The target is the virulence factor membrane-bound polymerase C-terminal domain-containing protein of Paludibacterium denitrificans.

Target sequence: MEKIIAIGRNPLWAMEADGVLANYLDPSRDQLALKKDIFERLAAYRPYPNLLTKLAVIQALDGQPALARQNIVLLLASYPDAAPVTYAMLQRRPEPEVQPLAELAKTAAEAYLKAGANTDA

Starting minibinder: SDHKMKGYDRLLKFLSEKGIINEKERKKYRKLFKEIVELLEKGEISPQEAFRRSASVFKEIIKNAKKKSDIKEAVLYFVRAFLDVIESL

Computed backbone of the complex, before any changes:
């Protein structure tokens, strides 16, 4: 049994709470290699759905669509209830490389919501 | 702790090369970052507190800069510098 890793207080959470710094950590094409390095290293400290989604966007923009797709699939398998938020984050993106990731998240979000409706029955 | 300062040294070099800080300011800010790194190494502050203090120094640098170009890249250098410290603990 893995022990619970105490990552202390997540520095990314502090960074995202700082409005100035958070705006410049948005996944985009400028400084792509540097952003990829940063997002990969932050994910090693506290992999959570928003961070993993941003990493997948960076991977897709960096010409690694298969890796990005794999990470979205793994994210949604690990966190099925994150699918609606993940879709919302991805559908806002204008980049063609991100559209396939948004489609995966849409399918997962629909399945998640349908499963919730069926359990009520 | 000087080997843990690699990322901050790269940030300060970038800021100096862009004319955002002069050599006197570069030495001052390096000392401020190093003091925070030393407190973190000793366990006297948490990683979150170290980030808050380091971000405050960085925001003061940007506030005092006469030009705001290159802020986007400077933020990336700053975040990487903090990650270098955390990973070296």
């Amino acid at each position: 049994m893995e022990k619970i890793i105490a990552i202390g207080r997540n520095p990314l959470w502090a960074m995202e709470a700082d409005g100035v710094l958070a705006n410049y950590l948005d996944p985009s094409r400028d400084q792509l290699a540097l952003k990829k390095d940063i997002f990969e290293r932050l994910a090693a400290y506290r992999p959570y759905p928003n961070l993993l989604t941003k990493l997948a966007v960076i991977q897709a923009l960096d010409g690694q669509p298969a890796l990005a797709r794999q990470n979205i699939v793994l994210l949604l398998a690990s966190y099925p209830d994150a699918a609606p938020v993940t879709y919302a984050m991805l559908q806002r993106r204008p980049e063609p490389e991100v559209q396939p990731l948004a489609e995966l998240a849409k399918t997962a979000a629909e399945a998640y919501l349908k499963a919730g409706a069926n359990t009520d029955a | 702790s000087d080997h843990k300062m690699k990322g901050y040294d790269r940030l300060l070099k970038f800021l100096s090369e862009k004319g955002i800080i002069n050599e006197k300011e570069r030495k001052k800010y390096r000392k401020l970052f190093k003091e925070i790194v030393e407190l973190l190494e000793k366990g006297e502050i948490s990683p979150q507190e170290a980030f808050r203090r380091s971000a405050s120094v960085f925001k003061e640098i940007i506030k005092n800069a006469k030009k705001k170009s290159d802020i986007k890249e400077a933020v990336l250098y700053f975040v990487r510098a903090f990650l270098d410290v955390i990973e070296s603990l």

Every structure and outcome here is a computer model's prediction, not a laboratory measurement.

## Design 1

Problem: What does Phe51Leu, in the binder's third helix, do?

Solution: It is predicted to be deleterious. Phe51 has no stable contact with the target, while leucine reaches target Pro11, so the contacts do not explain the drop.

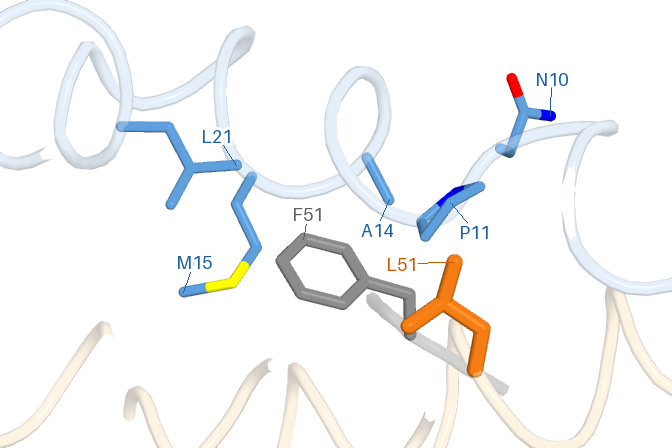
Phe51Leu near target Pro11, with the old side chain gray, the new one orange and target residues blue. Here and below, any dashes link polar atoms that lie close in one sampled model; the text counts only contacts that most of the models share.

## Design 2

Problem: How do Lys72Arg, Val75Tyr, Val79Tyr and Leu83Tyr fare in the fourth helix?

Solution: They rank far lower, and the binder cannot be placed reliably. The original residues line a largely hydrophobic target surface running from Tyr24 and Leu21 to Ile38 and Leu42. The tyrosines may be too bulky for it.

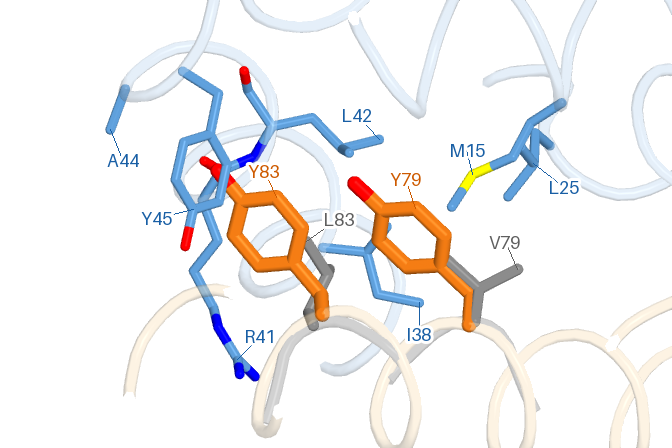
Val79Tyr and Leu83Tyr, laid onto the earlier pose, near target Ile38, Arg41 and Leu42.

## Design 3

Problem: What about Val75Ala alone?

Solution: It is predicted to be beneficial and becomes the running best. Alanine keeps valine's contact with target Tyr24 but gives up Leu21. Elsewhere, binder Phe51, Tyr77 and Val79 gain target Trp13, Leu34 and Ala17, respectively. The smaller side chain may let the helices settle closer.

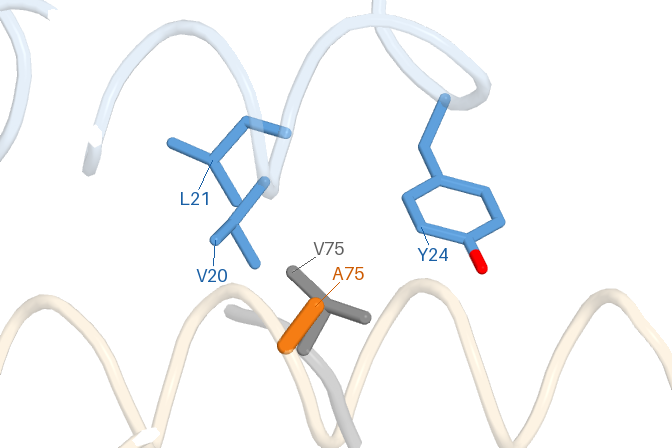
Val75Ala beside target Val20, Leu21 and Tyr24.

## Design 4

Problem: Where does Leu76Trp, in the fourth helix, rank?

Solution: Lower than the running best. Tryptophan keeps target Leu21, Lys35 and Ile38 and adds Phe39, but loses Gln31 and Leu34. Its broad, rigid ring probably fits this site less well than leucine.

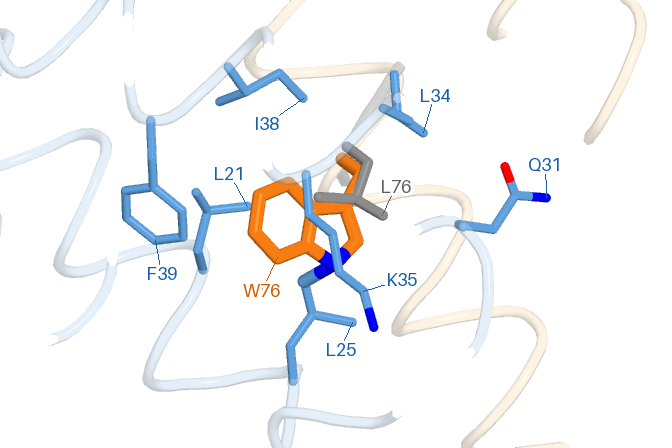
Leu76Trp among target Leu21, Leu34, Ile38 and Phe39.

## Design 5

Problem: What comes of Leu11Phe, Lys72Glu, Val79Ala and Ile86Leu?

Solution: The set is predicted to be deleterious. Glu72 trades a salt bridge to target Asp26 for one to Lys35, but lies near the like charge of Asp30. Ala79 loses target Ala17 and Leu42 while gaining Ile38, and Leu86 loses Ile7. Binder position 11 stays off the interface. No single edit can be blamed.

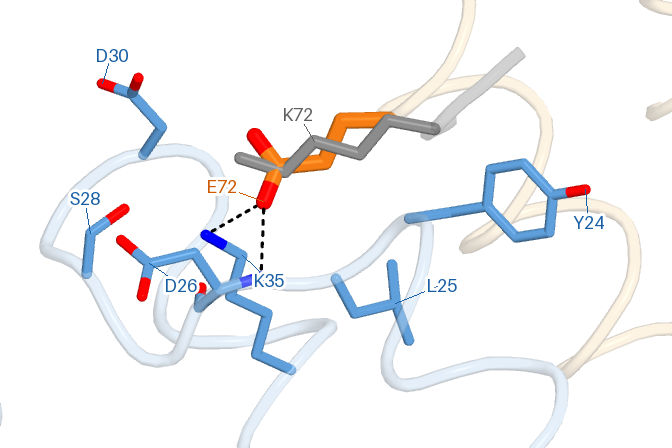
Lys72Glu near target Asp26, Asp30 and Lys35.

## Design 6

Problem: How do Gln48Met, Phe51Leu, Val79Tyr and Leu83Tyr compare with the running best?

Solution: They rank far lower, with no dependable placement. Methionine cannot reproduce Gln48's side-chain hydrogen bonding, and Leu51 removes a ring that now covers target Trp13, Glu16, Ala17 and Val20. The tyrosines, shared with design 2, may again crowd the surface around target Leu42.

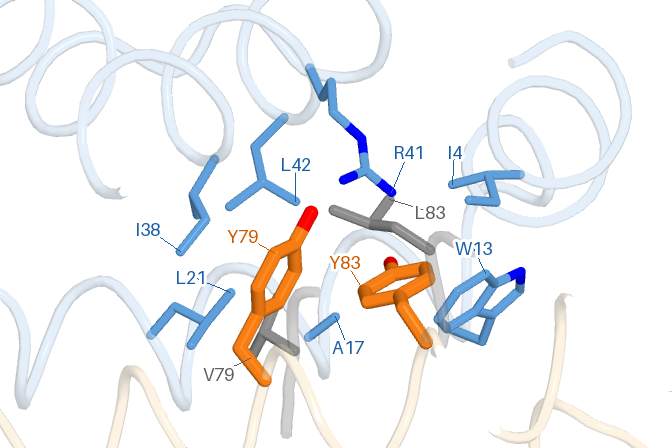
Leu83Tyr and Val79Tyr near target Trp13, Leu21 and Leu42.

## Design 7

Problem: What follows from Phe51Trp, Ala75Asn, Leu76Phe and Glu87Tyr?

Solution: A much lower rank, and an uncertain binding mode. Binder positions 51, 75 and 76 all grow where the fit may already be snug. Tyrosine also lacks the charge for Glu87's salt bridge to target Arg41.

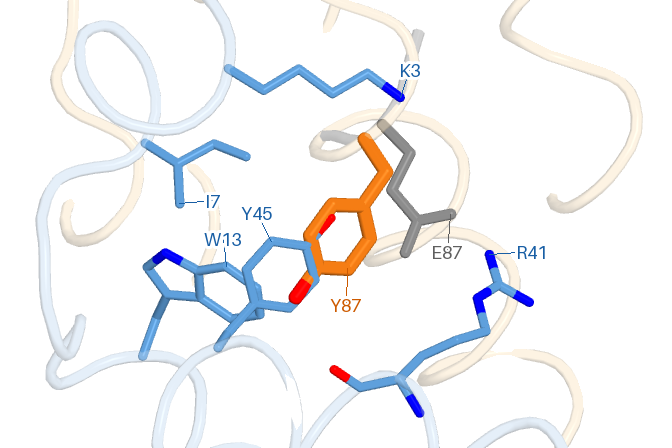
Glu87Tyr, laid onto the earlier pose, near target Arg41 and Tyr45.

## Design 8

Problem: What is the effect of Glu73Arg, Arg80Phe, Phe82Gln and Leu83Phe, all in the fourth helix?

Solution: The combination is predicted to be strongly deleterious, and no trustworthy complex emerges. Leu83 normally nestles among target Trp13, Ile38, Arg41, Leu42 and Tyr45, where a ring may not fit. Gln82 also puts a polar group where phenylalanine meets target Trp13.

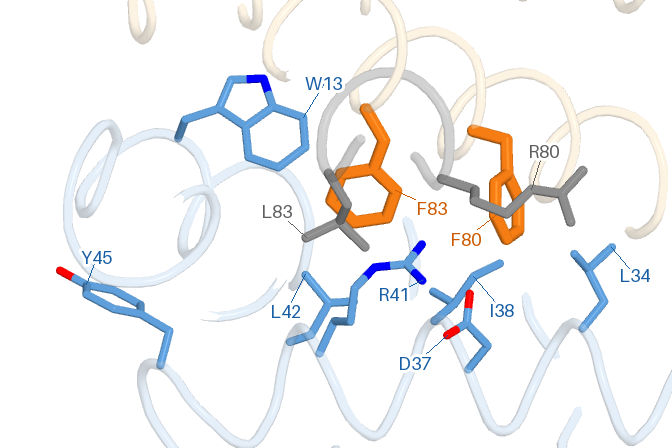
Leu83Phe and Arg80Phe near target Leu34, Ile38 and Leu42.

## Design 9

Problem: And Phe82Leu by itself?

Solution: It ranks far lower. Leucine fails to hold target Trp13, and binder Phe51 loses target Glu16, Ala17 and Val20. The ring at 82 seems both to meet the tryptophan and to support the third helix's placement.

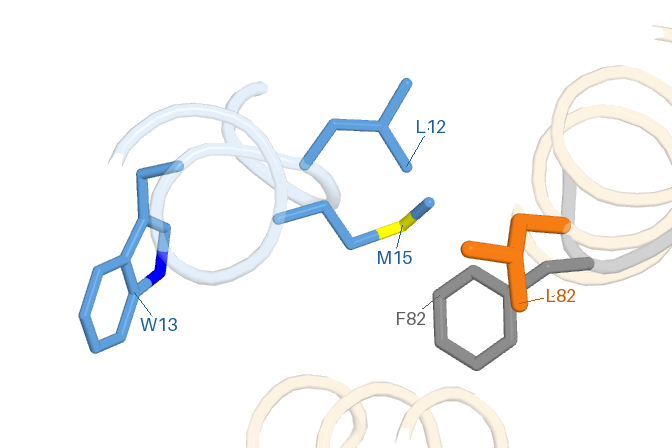
Phe82Leu near target Trp13.

## Design 10

Problem: How do Tyr77Phe, Arg80Tyr, Phe82His and Leu83His fare?

Solution: They are predicted to be strongly deleterious, leaving the binder's position unresolved. Polar histidines replace hydrophobic residues against target Trp13, a plausible cause, though the edits facing target Leu34, at 77 and 80, may contribute.

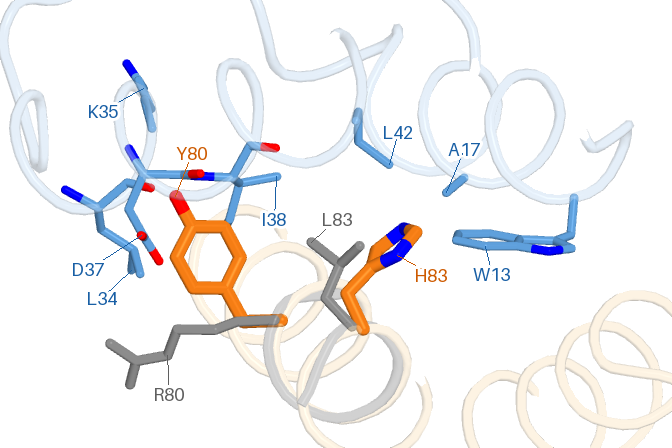
Leu83His and Arg80Tyr, laid onto the earlier pose, near target Trp13, Leu34 and Ile38.

## Design 11

Problem: Where do Pro47Asn, Ile71Leu, Arg80Glu and Leu83His rank?

Solution: Far lower, without a reliable docking arrangement. Histidine again takes Leu83's largely nonpolar site. Glu80 replaces an arginine lying along target Leu34 and Ile38, and its negative charge might be repelled by nearby target Asp37.

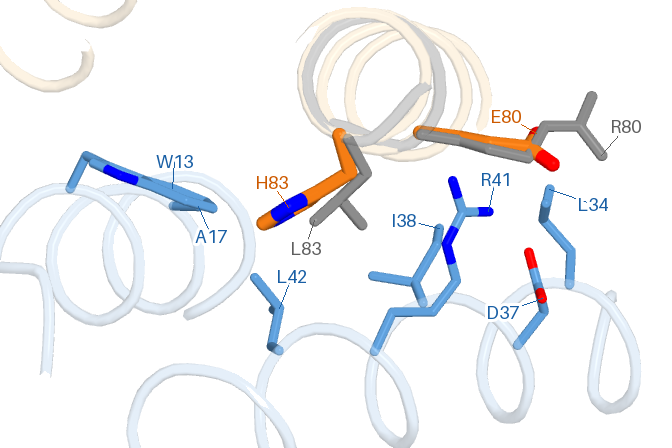
Leu83His and Arg80Glu, laid onto the earlier pose, near target Asp37, Ile38 and Leu42.

## Design 12

Problem: What do Ile71Leu, Lys72Val, Arg80Gln and Glu87Asn do?

Solution: This design ranks much lower, and its placement is doubtful. The edits remove the charges behind binder Lys72's salt bridge to target Asp26 and binder Glu87's to target Arg41. Altered packing against target Tyr24, Leu34 and Ile38 could also matter.

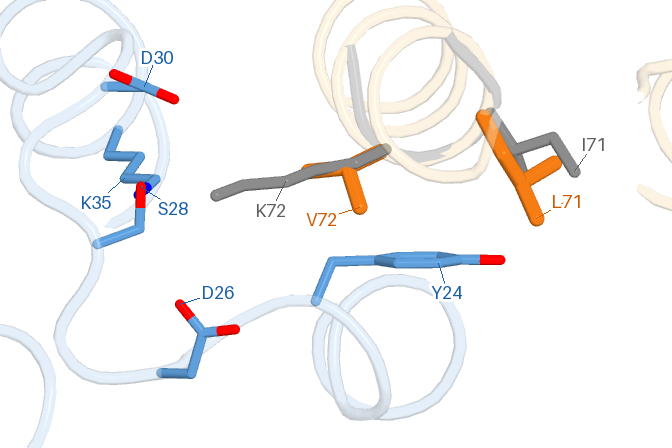
Lys72Val and Ile71Leu, laid onto the earlier pose, near target Tyr24 and Asp26.

## Design 13

Problem: What does Ile86Leu, late in the fourth helix, do alone?

Solution: It is predicted to be deleterious. Leucine keeps target Trp13 but loses Ile7. Binder Phe51 also slips from target Val20, and binder Lys72 loses its salt bridge. Moving a side-chain branch apparently affects distant contacts.

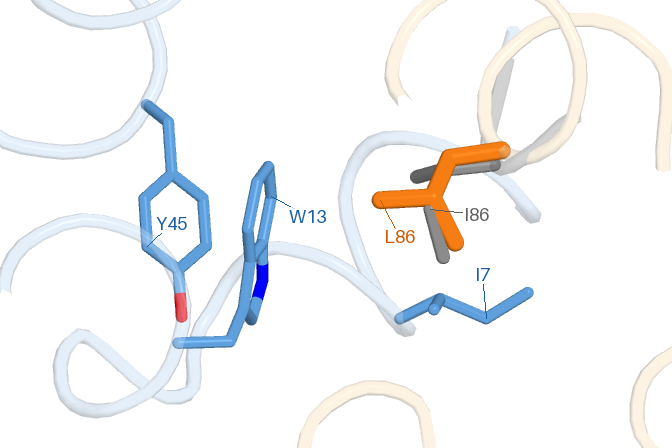
Ile86Leu near target Ile7, Trp13 and Tyr45.

## Design 14

Problem: How does Tyr77Trp compare?

Solution: It is predicted to be neutral and is not kept. Either ring rests against target Leu34, suggesting that this position has room for extra bulk but gains little from it.

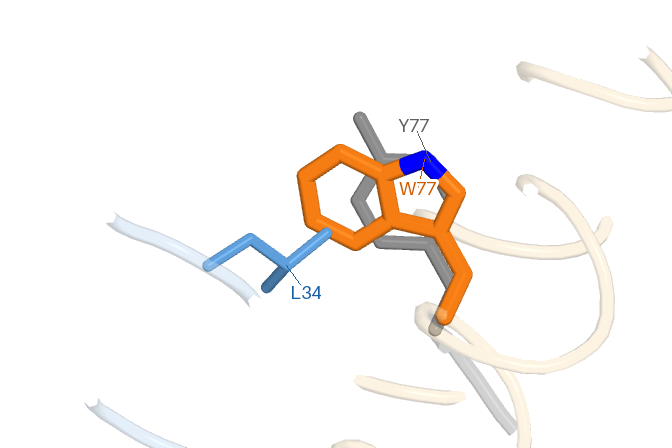
Tyr77Trp beside target Leu34.

## Design 15

Problem: What comes of Gln48Ile, Glu73Leu, Ile86Met and Glu87Asp?

Solution: The design ranks higher and becomes the running best. Ile48 trades hydrogen bonds for packing against target Leu12, Trp13 and Glu16, and Leu73 does likewise at target Gln31. Met86 loses target Ile7, keeps Trp13 and adds a backbone hydrogen bond to Tyr45. Asp87 preserves the salt bridge to target Arg41 and hydrogen bonding to Tyr45. Added nonpolar contact may help, but no edit can be credited alone.

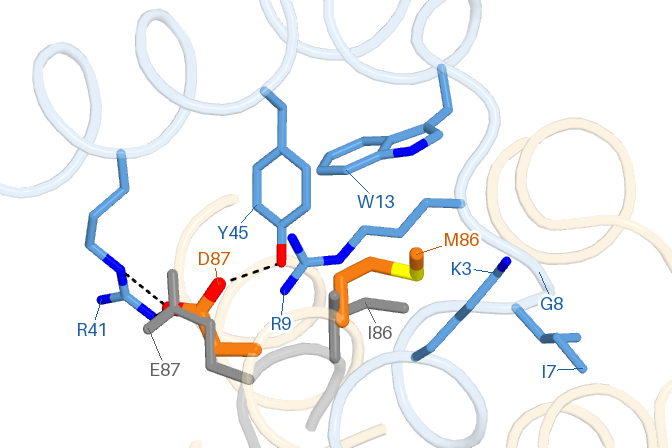
Glu87Asp and Ile86Met near target Trp13, Arg41 and Tyr45.

## Design 16

Problem: What is the effect of Phe51Lys, Leu76Phe, Leu83Val and Asp84Tyr?

Solution: They are predicted to be strongly deleterious, and the model finds no convincing fit. Lys51 brings charge to the patch around target Trp13 and Val20, Phe76 may crowd its site, and Val83 may underfill its own. Tyr84 cannot keep aspartate's salt bridge to target Arg41.

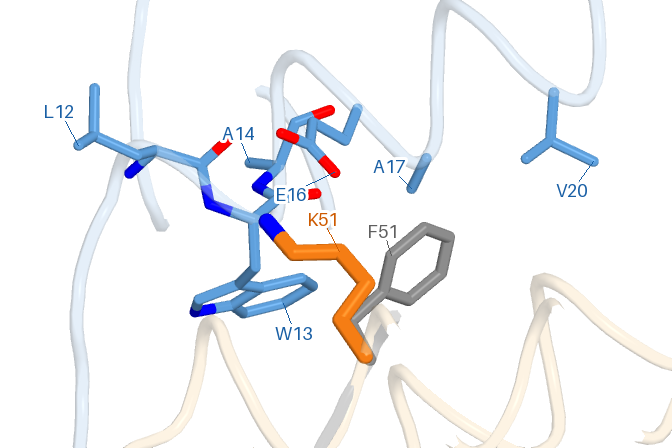
Phe51Lys, laid onto the earlier pose, near target Trp13, Glu16 and Val20.

## Design 17

Problem: How do Pro47Met, Phe51His, Lys59Leu and Asp84Tyr fare?

Solution: They rank far lower, and the binder shifts. Binder positions 47, 48 and 51 all leave target Trp13, with His51 meeting Ala14 instead. Leu59 reaches target Ile5, and Tyr84 swaps the Arg41 salt bridge for packing and a hydrogen bond to target Asp37. These new contacts apparently fail to compensate.

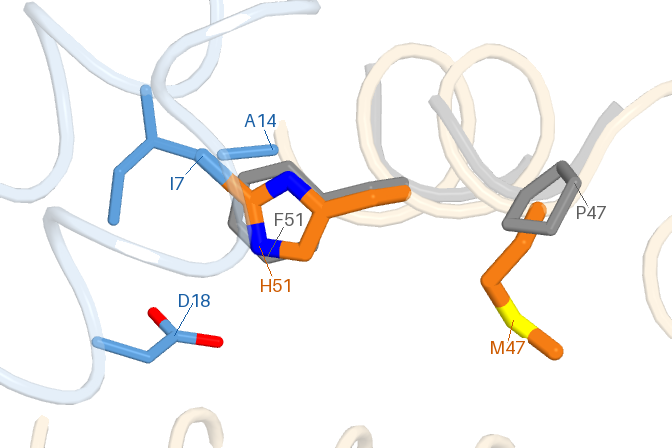
Phe51His and Pro47Met near target Ile7 and Ala14, with the old binder laid onto the new pose.

## Design 18

Problem: What about Leu89Ile, at the binder's C-terminus?

Solution: It is predicted to be neutral, so the running best stands. Leucine only grazes target Ala6 and isoleucine makes no lasting contact, so little seems at stake.

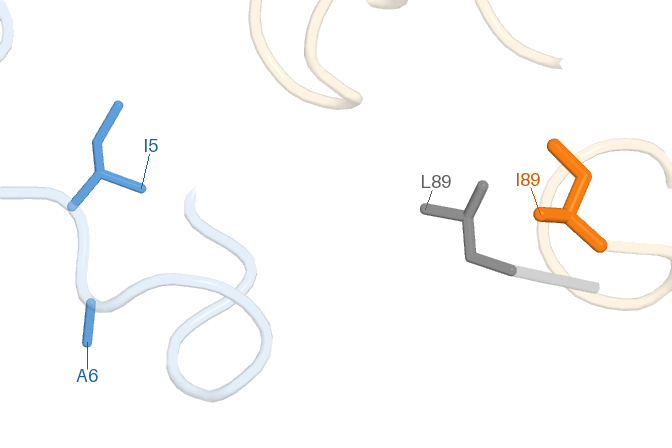
Leu89Ile near target Ile5 and Ala6.

## Design 19

Problem: Where do Arg52Met, Ile71Met, Lys72Arg and Ser88Met rank?

Solution: About level with the running best, and they are not kept. Met52 loses a salt bridge to target Glu16 but still touches it. Met71 and Arg72 maintain contact with target Tyr24, and binder position 88 stays off the interface. The packing is largely preserved, which may explain the tie.

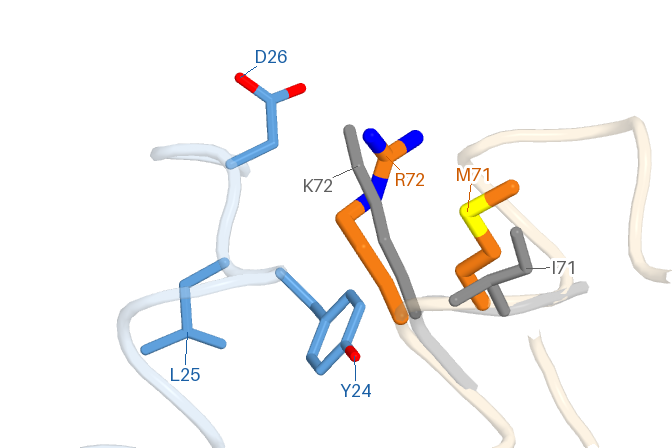
Lys72Arg and Ile71Met near target Tyr24 and Asp26.

## What the target wants

The overall best is design 15, carrying Val75Ala, Gln48Ile, Glu73Leu, Ile86Met and Glu87Asp. It ranks far above the start, with a confidently predicted interface.

Final sequence: SDHKMKGYDRLLKFLSEKGIINEKERKKYRKLFKEIVELLEKGEISPIEAFRRSASVFKEIIKNAKKKSDIKLAALYFVRAFLDVMDSL

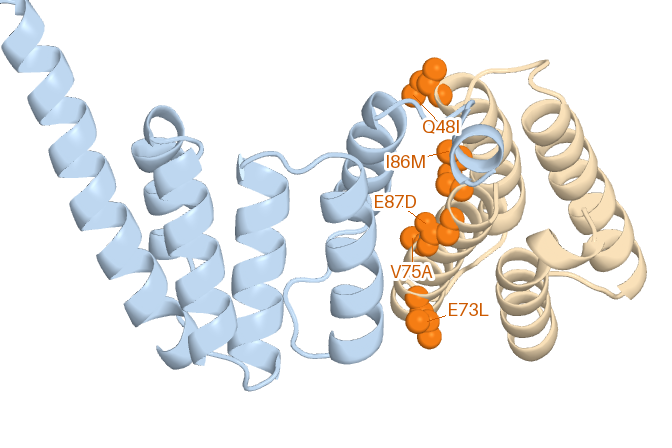
The final complex, with the target pale blue, the binder pale orange and side chains that differ from the start as orange spheres.

The predictions favor a hydrophobic cluster around target Trp13, with phenylalanine at binder positions 51 and 82, joined by Pro47, Ile48 and Met86. Along the binder's fourth helix, they favor small Ala75 against target Tyr24, and aliphatic Leu76, Val79 and Leu83 over target Leu21, Ile38 and Leu42. Binder position 77 accepts tyrosine or tryptophan, while acidic residues at 84 and 87 pair with target Arg41.

The predictions disfavor leucine at binder positions 51, 82 and 86, and tryptophan at 76. Every design that replaces binder Val79, Arg80 or Leu83, or removes either acid facing target Arg41, also ranks lower. Those changes always come with other edits, so the case for avoiding each is less direct.